A phenylalanine that follows two consecutive prolines in a loop is the landmark of this site on a bacterial YbhB/YbcL family Raf kinase inhibitor-like protein. Around it lies a surface made mostly of loops, mixing hydrophobic side chains with exposed backbone. The binder is a 94-residue minibinder. All structures and binding effects here are computed, and would need confirming by experiment.

Target sequence: MKLTSRAFDDRGQIPARYTRDGENVAPPLAWEDVPDGTAELAVVFECTTPTAQPPFTQWLLYGIDPTRRELPEGLGHKRDPDEPPEALHGTNSMGNVGYDGPLGSTGKRVSYVFRLLALDQPLGLEAAVHRDAFDESTRGHILAEAELGCTYDRPPV

Starting binder: SETVDAKAAQEGDFIVPQFSAEALAKLEDGKTYTIVVDIKNVDIAGATKVEVYDSNDNKLTALSLTDTDKTITVELTIKKEGNDGNVKYFFLIR

The predicted pose of the binder on its target:
Amino acid sequence: MKLTSRAFDDRGQIPARYTRDGENVAPPLAWEDVPDGTAELAVVFECTTPTAQPPFTQWLLYGIDPTRRELPEGLGHKRDPDEPPEALHGTNSMGNVGYDGPLGSTGKRVSYVFRLLALDQPLGLEAAVHRDAFDESTRGHILAEAELGCTYDRPPV
Amino acid sequence: SETVDAKAAQEGDFIVPQFSAEALAKLEDGKTYTIVVDIKNVDIAGATKVEVYDSNDNKLTALSLTDTDKTITVELTIKKEGNDGNVKYFFLIR
Repeated sequence: MKLTSRAFDDRGQIPARYTRDGENVAPPLAWEDVPDGTAELAVVFECTTPTAQPPFTQWLLYGIDPTRRELPEGLGHKRDPDEPPEALHGTNSMGNVGYDGPLGSTGKRVSYVFRLLALDQPLGLEAAVHRDAFDESTRGHILAEAELGCTYDRPPV
Repeated sequence: SETVDAKAAQEGDFIVPQFSAEALAKLEDGKTYTIVVDIKNVDIAGATKVEVYDSNDNKLTALSLTDTDKTITVELTIKKEGNDGNVKYFFLIR
């Protein structure tokens, strides 16, 4: 399973538009090689600077139809997605339902990862769940995982 | 003032206090508390201070920090805001 974006290269710098310095909306994502037997897809966006447990979670999106192969750019903060309409947002580490992009420090590069999860059964979760409930629901049900890394360092003013 | 514990979530140089549902339910808007943030799992190596901001980017205070500290303790007059009456503060480590 492979996860990509047309907006940036793997482990490349994410455009400021998709950060809290810009429009703070999700970048476009695309994927391929979804395993047979996948019943649900989910996306997790998290900070890896530092790699800590639990991670700082930027975005939880779940309930995605397993036949989908892409997400549009522009999924936002505290909005129900227009596309995919079946999907639900969780609560991120900022306490918001939806996407909160990178927040950089001047002169410091912060690393993040998008994770696509292929799940062998529907999670059955309601909207606005927190990361710990999401993780508990996915345990033992992940058929495949794909990663797309990015970085952000806030430009000097 | 009354003491309230929180966990920490870290994004680079930023720490966001994570209040439990029980703690959020007990916090009263406009009341002053002693907030104790557990930073045992946070990377503070080389830090000498922490700056505390509210959700509007107003700097509220600054505290000394050393890389052996296990908590950040600060007095805050609580503002409940957002869709769910959440309490949002940002701690910048430098």

The binder presents two strands and the short loop between them. Its A9 and V16 rest on that phenylalanine, the target's F56, and its E11 reaches in beside it. Farther along, binder N86, K88 and F90 meet the target's M94 to N96. Each design is compared with the reference, the best binder so far, initially the starting one.

The first design combines E11->I with D13->N and scores far below the reference. Binder E11 normally forms a salt bridge with target R20, hydrogen bonds to Y112 and the L103 backbone, and lies against C47 and F56. Binder D13 pairs with target K108 and hydrogen bonds to S105. With both charges gone, the binder has no reliable predicted placement, and either substitution could be responsible.

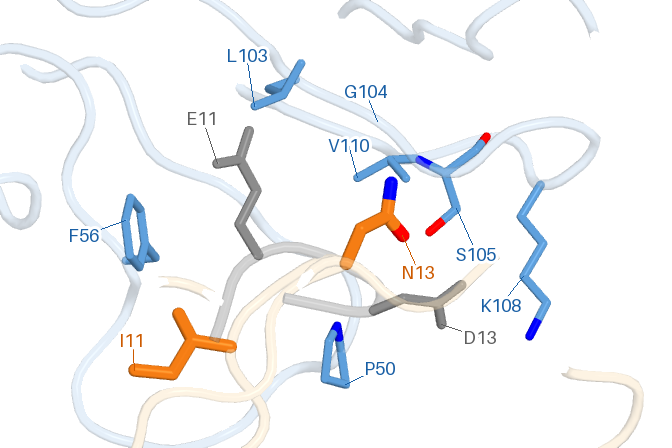
E11->I and D13->N near target F56, L103, S105 and K108, with old side chains gray, new ones orange and target residues blue. Throughout, dashed lines are the polar contacts of just the one model drawn; some don't hold up in repeat predictions, and the text doesn't count them.

G12->A is predicted to be harmless, with no real gain. This binder loop residue keeps its backbone hydrogen bond to target T49, and the added methyl touches V110. Other contacts appear, including a salt bridge from binder D84 to target R79, without moving the outcome.

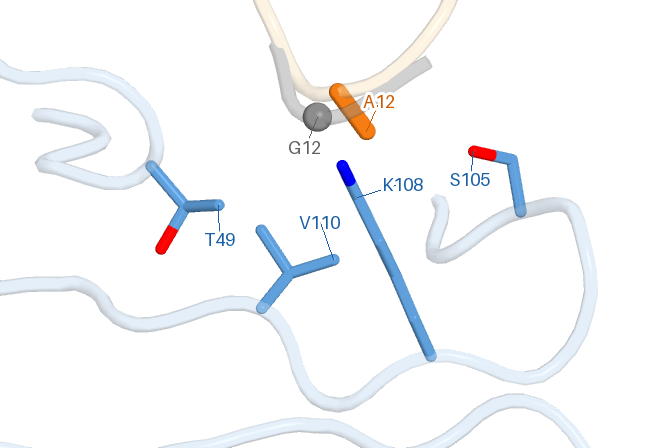
G12->A beside target T49, S105 and V110.

Together, E11->Y and F14->Y are predicted to be very harmful, and again no dependable complex emerges. Binder F14, which lies on target L103, gains only a hydroxyl, whereas position 11 trades a flexible acid for a bulky ring. The latter looks more disruptive, though this pair cannot separate them.

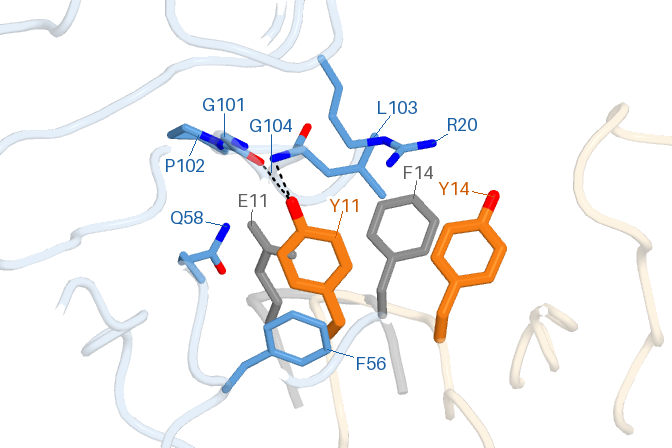
E11->Y and F14->Y among target R20, F56, Q58 and L103.

With F14->Y and V36->T, the design scores level with the reference. The tyrosine keeps the contact with target L103 and extends it to G104, while binder position 36 has no steady target contact either way. Since tyrosine is tolerated here, the previous failure probably came from position 11.

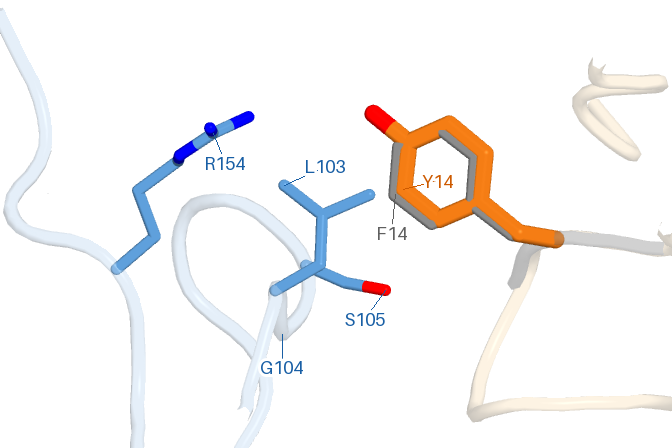
F14->Y next to target L103, G104 and S105.

E11->L on its own scores far below the reference and leaves the binding mode uncertain. Leucine is hydrophobic enough for target C47, F56 and L103, but cannot hydrogen bond to Y112 or the backbone. A branched, greasy side chain may fit poorly here, or bury polar groups without giving them partners.

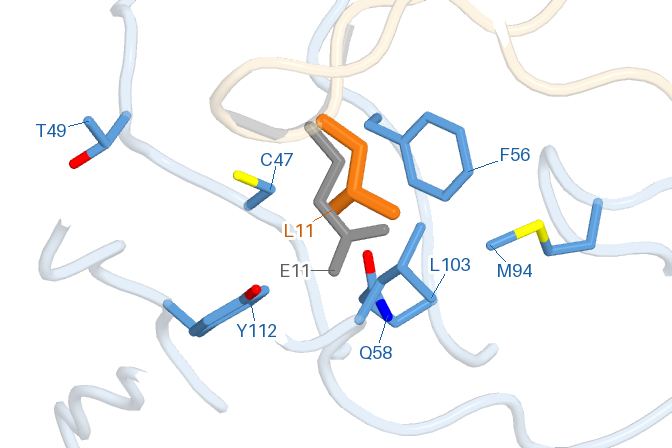
E11->L surrounded by target C47, F56, L103 and Y112.

The pair A9->R and G12->Q is predicted to be strongly harmful. The arginine keeps the alanine's contact with target F56, adds P54 and S93, and forms a salt bridge with D132. The glutamine hydrogen bonds to target L103 and S105, but the backbone bond that glycine made to T49 is gone. Those new contacts may come at the price of a displaced binder loop, although neither substitution can be singled out.

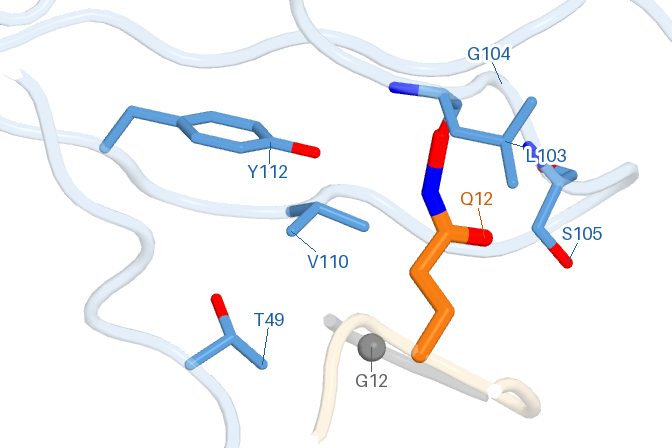
G12->Q near target T49, L103, S105 and V110.

Next comes V16->T, which scores far below the reference. Binder V16 sits against target F56, and threonine keeps its shape while replacing a methyl with a hydroxyl. Weaker hydrophobic contact could matter in this binder, but the prediction settles on no trustworthy arrangement from which to read a cause.

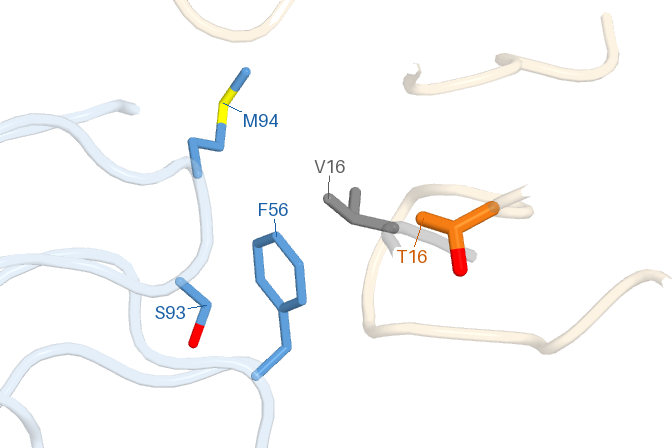
V16->T beside target F56, S93 and M94.

For Q10->I, the score is essentially unchanged. Both binder side chains lean on target P50, which suggests that this contact needs only some aliphatic surface. The reference keeps its glutamine.

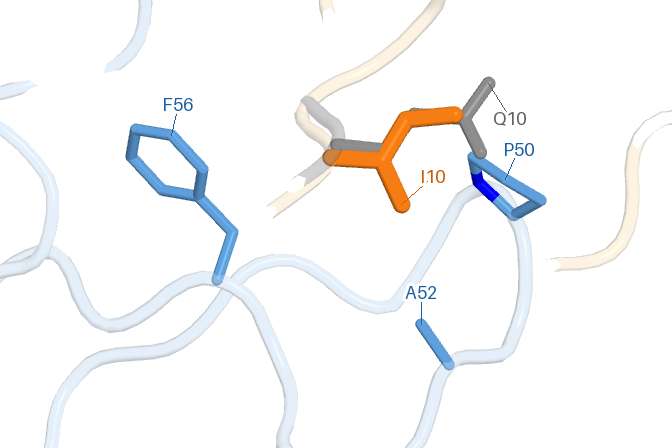
Q10->I near target P50, A52 and F56.

A design carrying E11->A and F90->R also scores about even with the reference. Alanine still touches target C47 and F56 but gives up all the glutamate's polar bonds. The arginine keeps the contact F90 had with target M94 and adds L103, despite approaching the like charge of R20. So glutamate is not indispensable: a small residue may avoid the trouble that bulky ones cause, or the arginine may compensate for the loss.

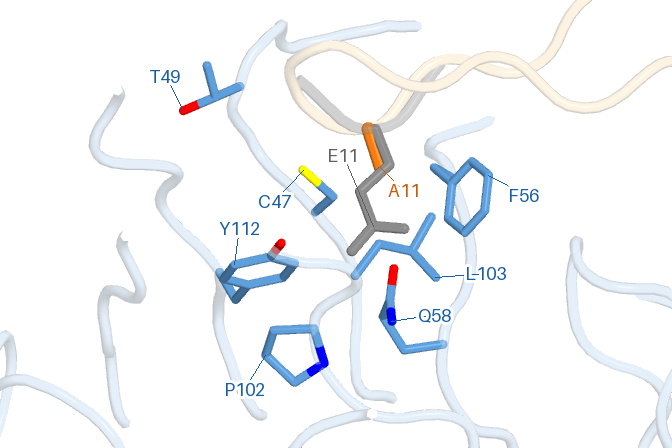
E11->A among target C47, F56, L103 and Y112.

F14->N with K40->S is predicted to be harmless, though no improvement. Asparagine still lies on target L103, so binder position 14 apparently does not require a ring. Binder position 40 makes no steady contact with the target before or after.

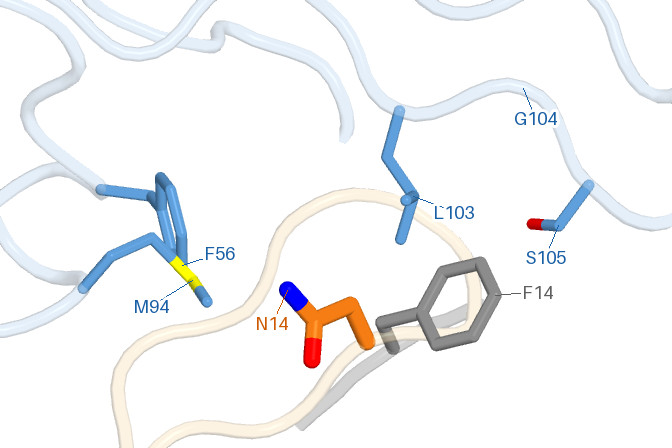
F14->N near target F56, M94 and L103.

Shortening a binder amide with Q18->N leaves the score about where it was. Asparagine preserves the hydrogen bond to the backbone of target S93. Elsewhere, the bond from binder N86 to target G95 disappears at no evident cost.

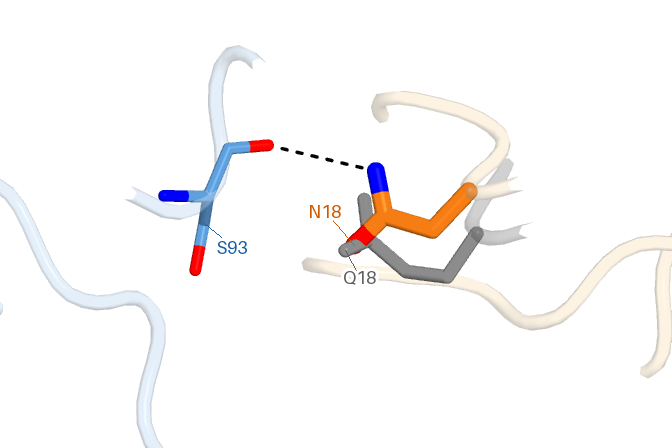
Q18->N beside target S93.

D84->E together with F90->L scores far above the reference. Binder D84 had no steady partner, whereas the longer glutamate forms a salt bridge with target R79 and rests on A128. Leucine keeps the phenylalanine's contact with target M94. Binder K7, F14 and N41 also gain contacts with target P54, G104 and Q53, respectively, suggesting that the whole binder seats a little differently. Extra reach at 84 and less bulk at 90 could each contribute. Both are carried forward in the new reference.

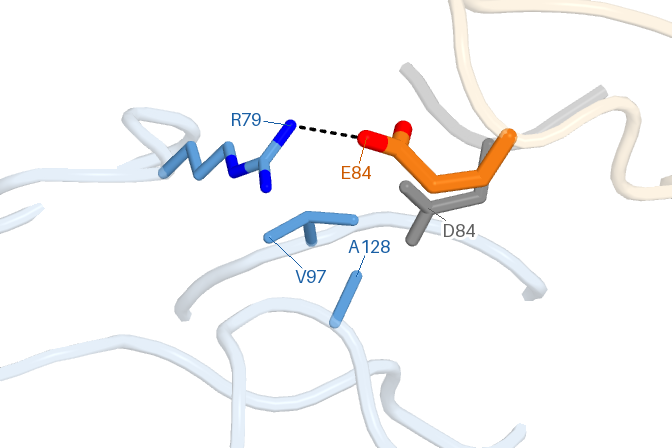
D84->E near target R79, V97 and A128, with the old binder superimposed on the new pose.

On that background, E11->N with E84->P is predicted to be very harmful. Asparagine still hydrogen bonds to target Y112 and the L103 backbone, and adds Q58, but loses the glutamate's contacts with C47 and G104. Proline gives up both R79 and A128 on the target. The backbone bond between binder G12 and target T49 also goes, as binder D13 finds new backbone partners. Two parts of the interface change at once, so the blame cannot be divided.

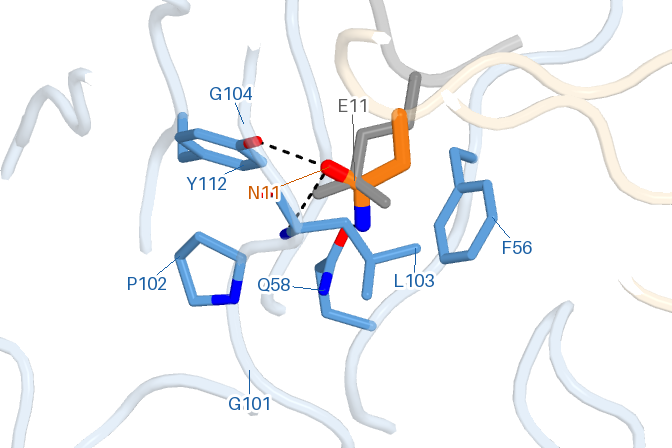
E11->N among target F56, Q58, L103 and Y112.

G12->A, applied to the current reference, scores below it. As before, alanine keeps the bond to target T49 and touches V110. Now, however, binder D13 loses contacts with target S105, and binder F14 with G104. Glycine probably lets the loop make these contacts, which the starting binder had only in part.

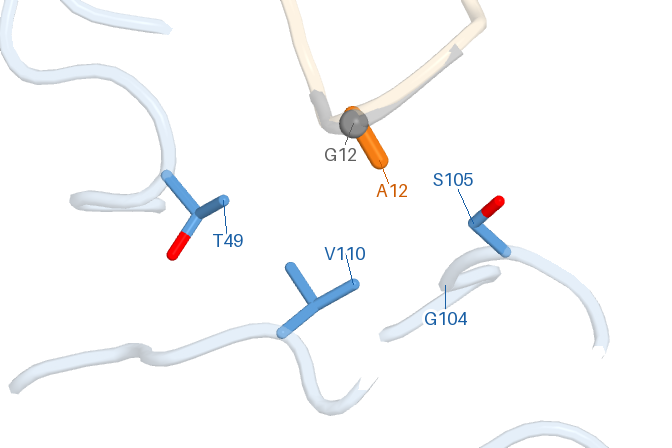
G12->A near target T49, G104, S105 and V110.

Combining A9->L and F14->D gives a design that scores far below the reference. Leucine spreads from target F56 onto P54 and S93, while binder K7 and Q18 lose their contacts with those same two residues, as though crowded out. Aspartate only grazes the target's L103 and G104, where phenylalanine sat firmly. Bulk at 9 and a short acid at 14 are both plausible causes.

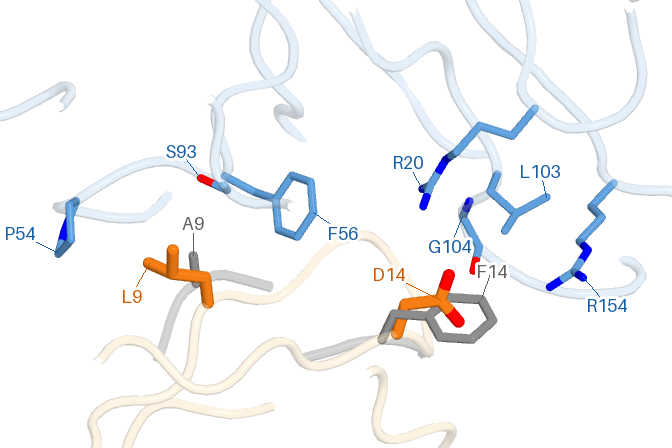
A9->L and F14->D near target P54, F56, S93, L103 and G104.

A21->P is predicted to be harmful. This binder helix position has no steady target contact with either residue, so the interface offers no explanation. Proline may act indirectly by constraining the backbone.

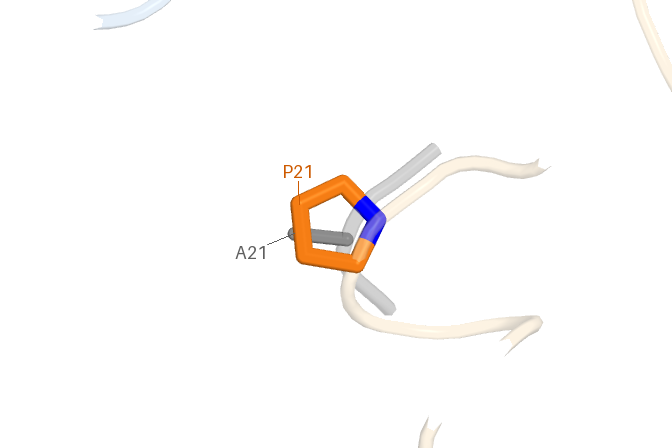
A21->P, with no target residue close enough to be drawn.

V16->T, made in the binder that carries E84 and L90, is predicted to be helpful and becomes the reference. Valine here touches target F56 and S93. Threonine keeps the F56 contact and hydrogen bonds to the S93 backbone. The same substitution was very harmful in the starting binder, where valine had no listed contact with S93, so the altered seating may be what brings a partner within reach of the hydroxyl.

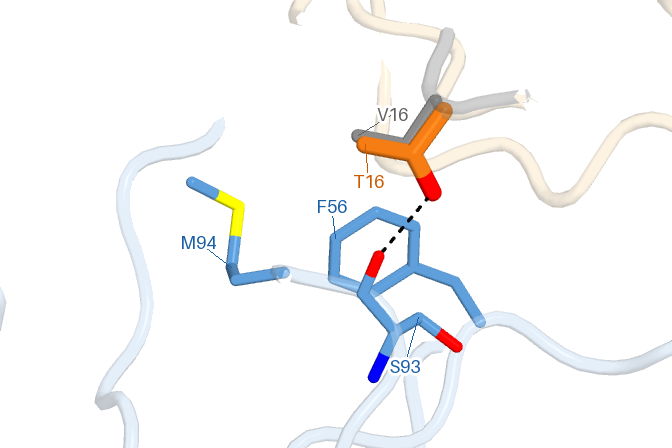
V16->T against target F56, S93 and M94.

This is the best design overall. It carries V16->T, D84->E and F90->L, scores far above the start, and has a confidently predicted interface. Its E84 still rests on target A128, but the salt bridge to R79 is no longer seen, so that bridge is unlikely to be the whole explanation for the earlier gain.

Final binder: SETVDAKAAQEGDFITPQFSAEALAKLEDGKTYTIVVDIKNVDIAGATKVEVYDSNDNKLTALSLTDTDKTITVELTIKKEGNEGNVKYLFLIR

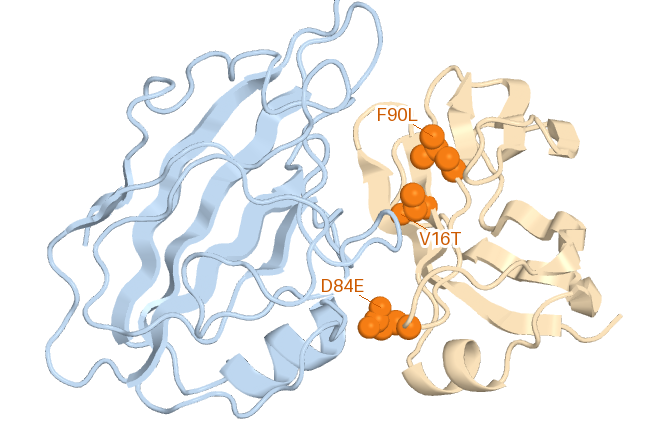
The final complex, with the target pale blue, the binder pale orange and side chains that differ from the start as orange spheres.

For this target, the predictions favor a glutamate at binder position 11, lying against the target's C47 and F56 while bonding to R20, Y112 and the backbone of L103 and G104. Alanine is tolerated alongside R90, but designs with leucine, isoleucine, tyrosine or asparagine there all fare badly. In the adjoining binder loop, they favor keeping G12 for the backbone pairing with target T49, and D13 facing target S105 and K108. Binder position 9 is best left small, since both designs that enlarge it score poorly, albeit with a second substitution. Position 14 accepts phenylalanine, tyrosine or asparagine over target L103, while aspartate is suspect. Position 10 takes glutamine or isoleucine, position 18 takes either amide toward target S93, and proline is best avoided at 21.

At the other side of the interface, the predictions favor binder E84 and L90 as a pair, against target A128 and M94, with binder N86 and K88 hydrogen bonding to target G95 and N96. Only with that pair in place is threonine favored at binder position 16, where it can both touch the target's F56 and bond to the backbone of S93.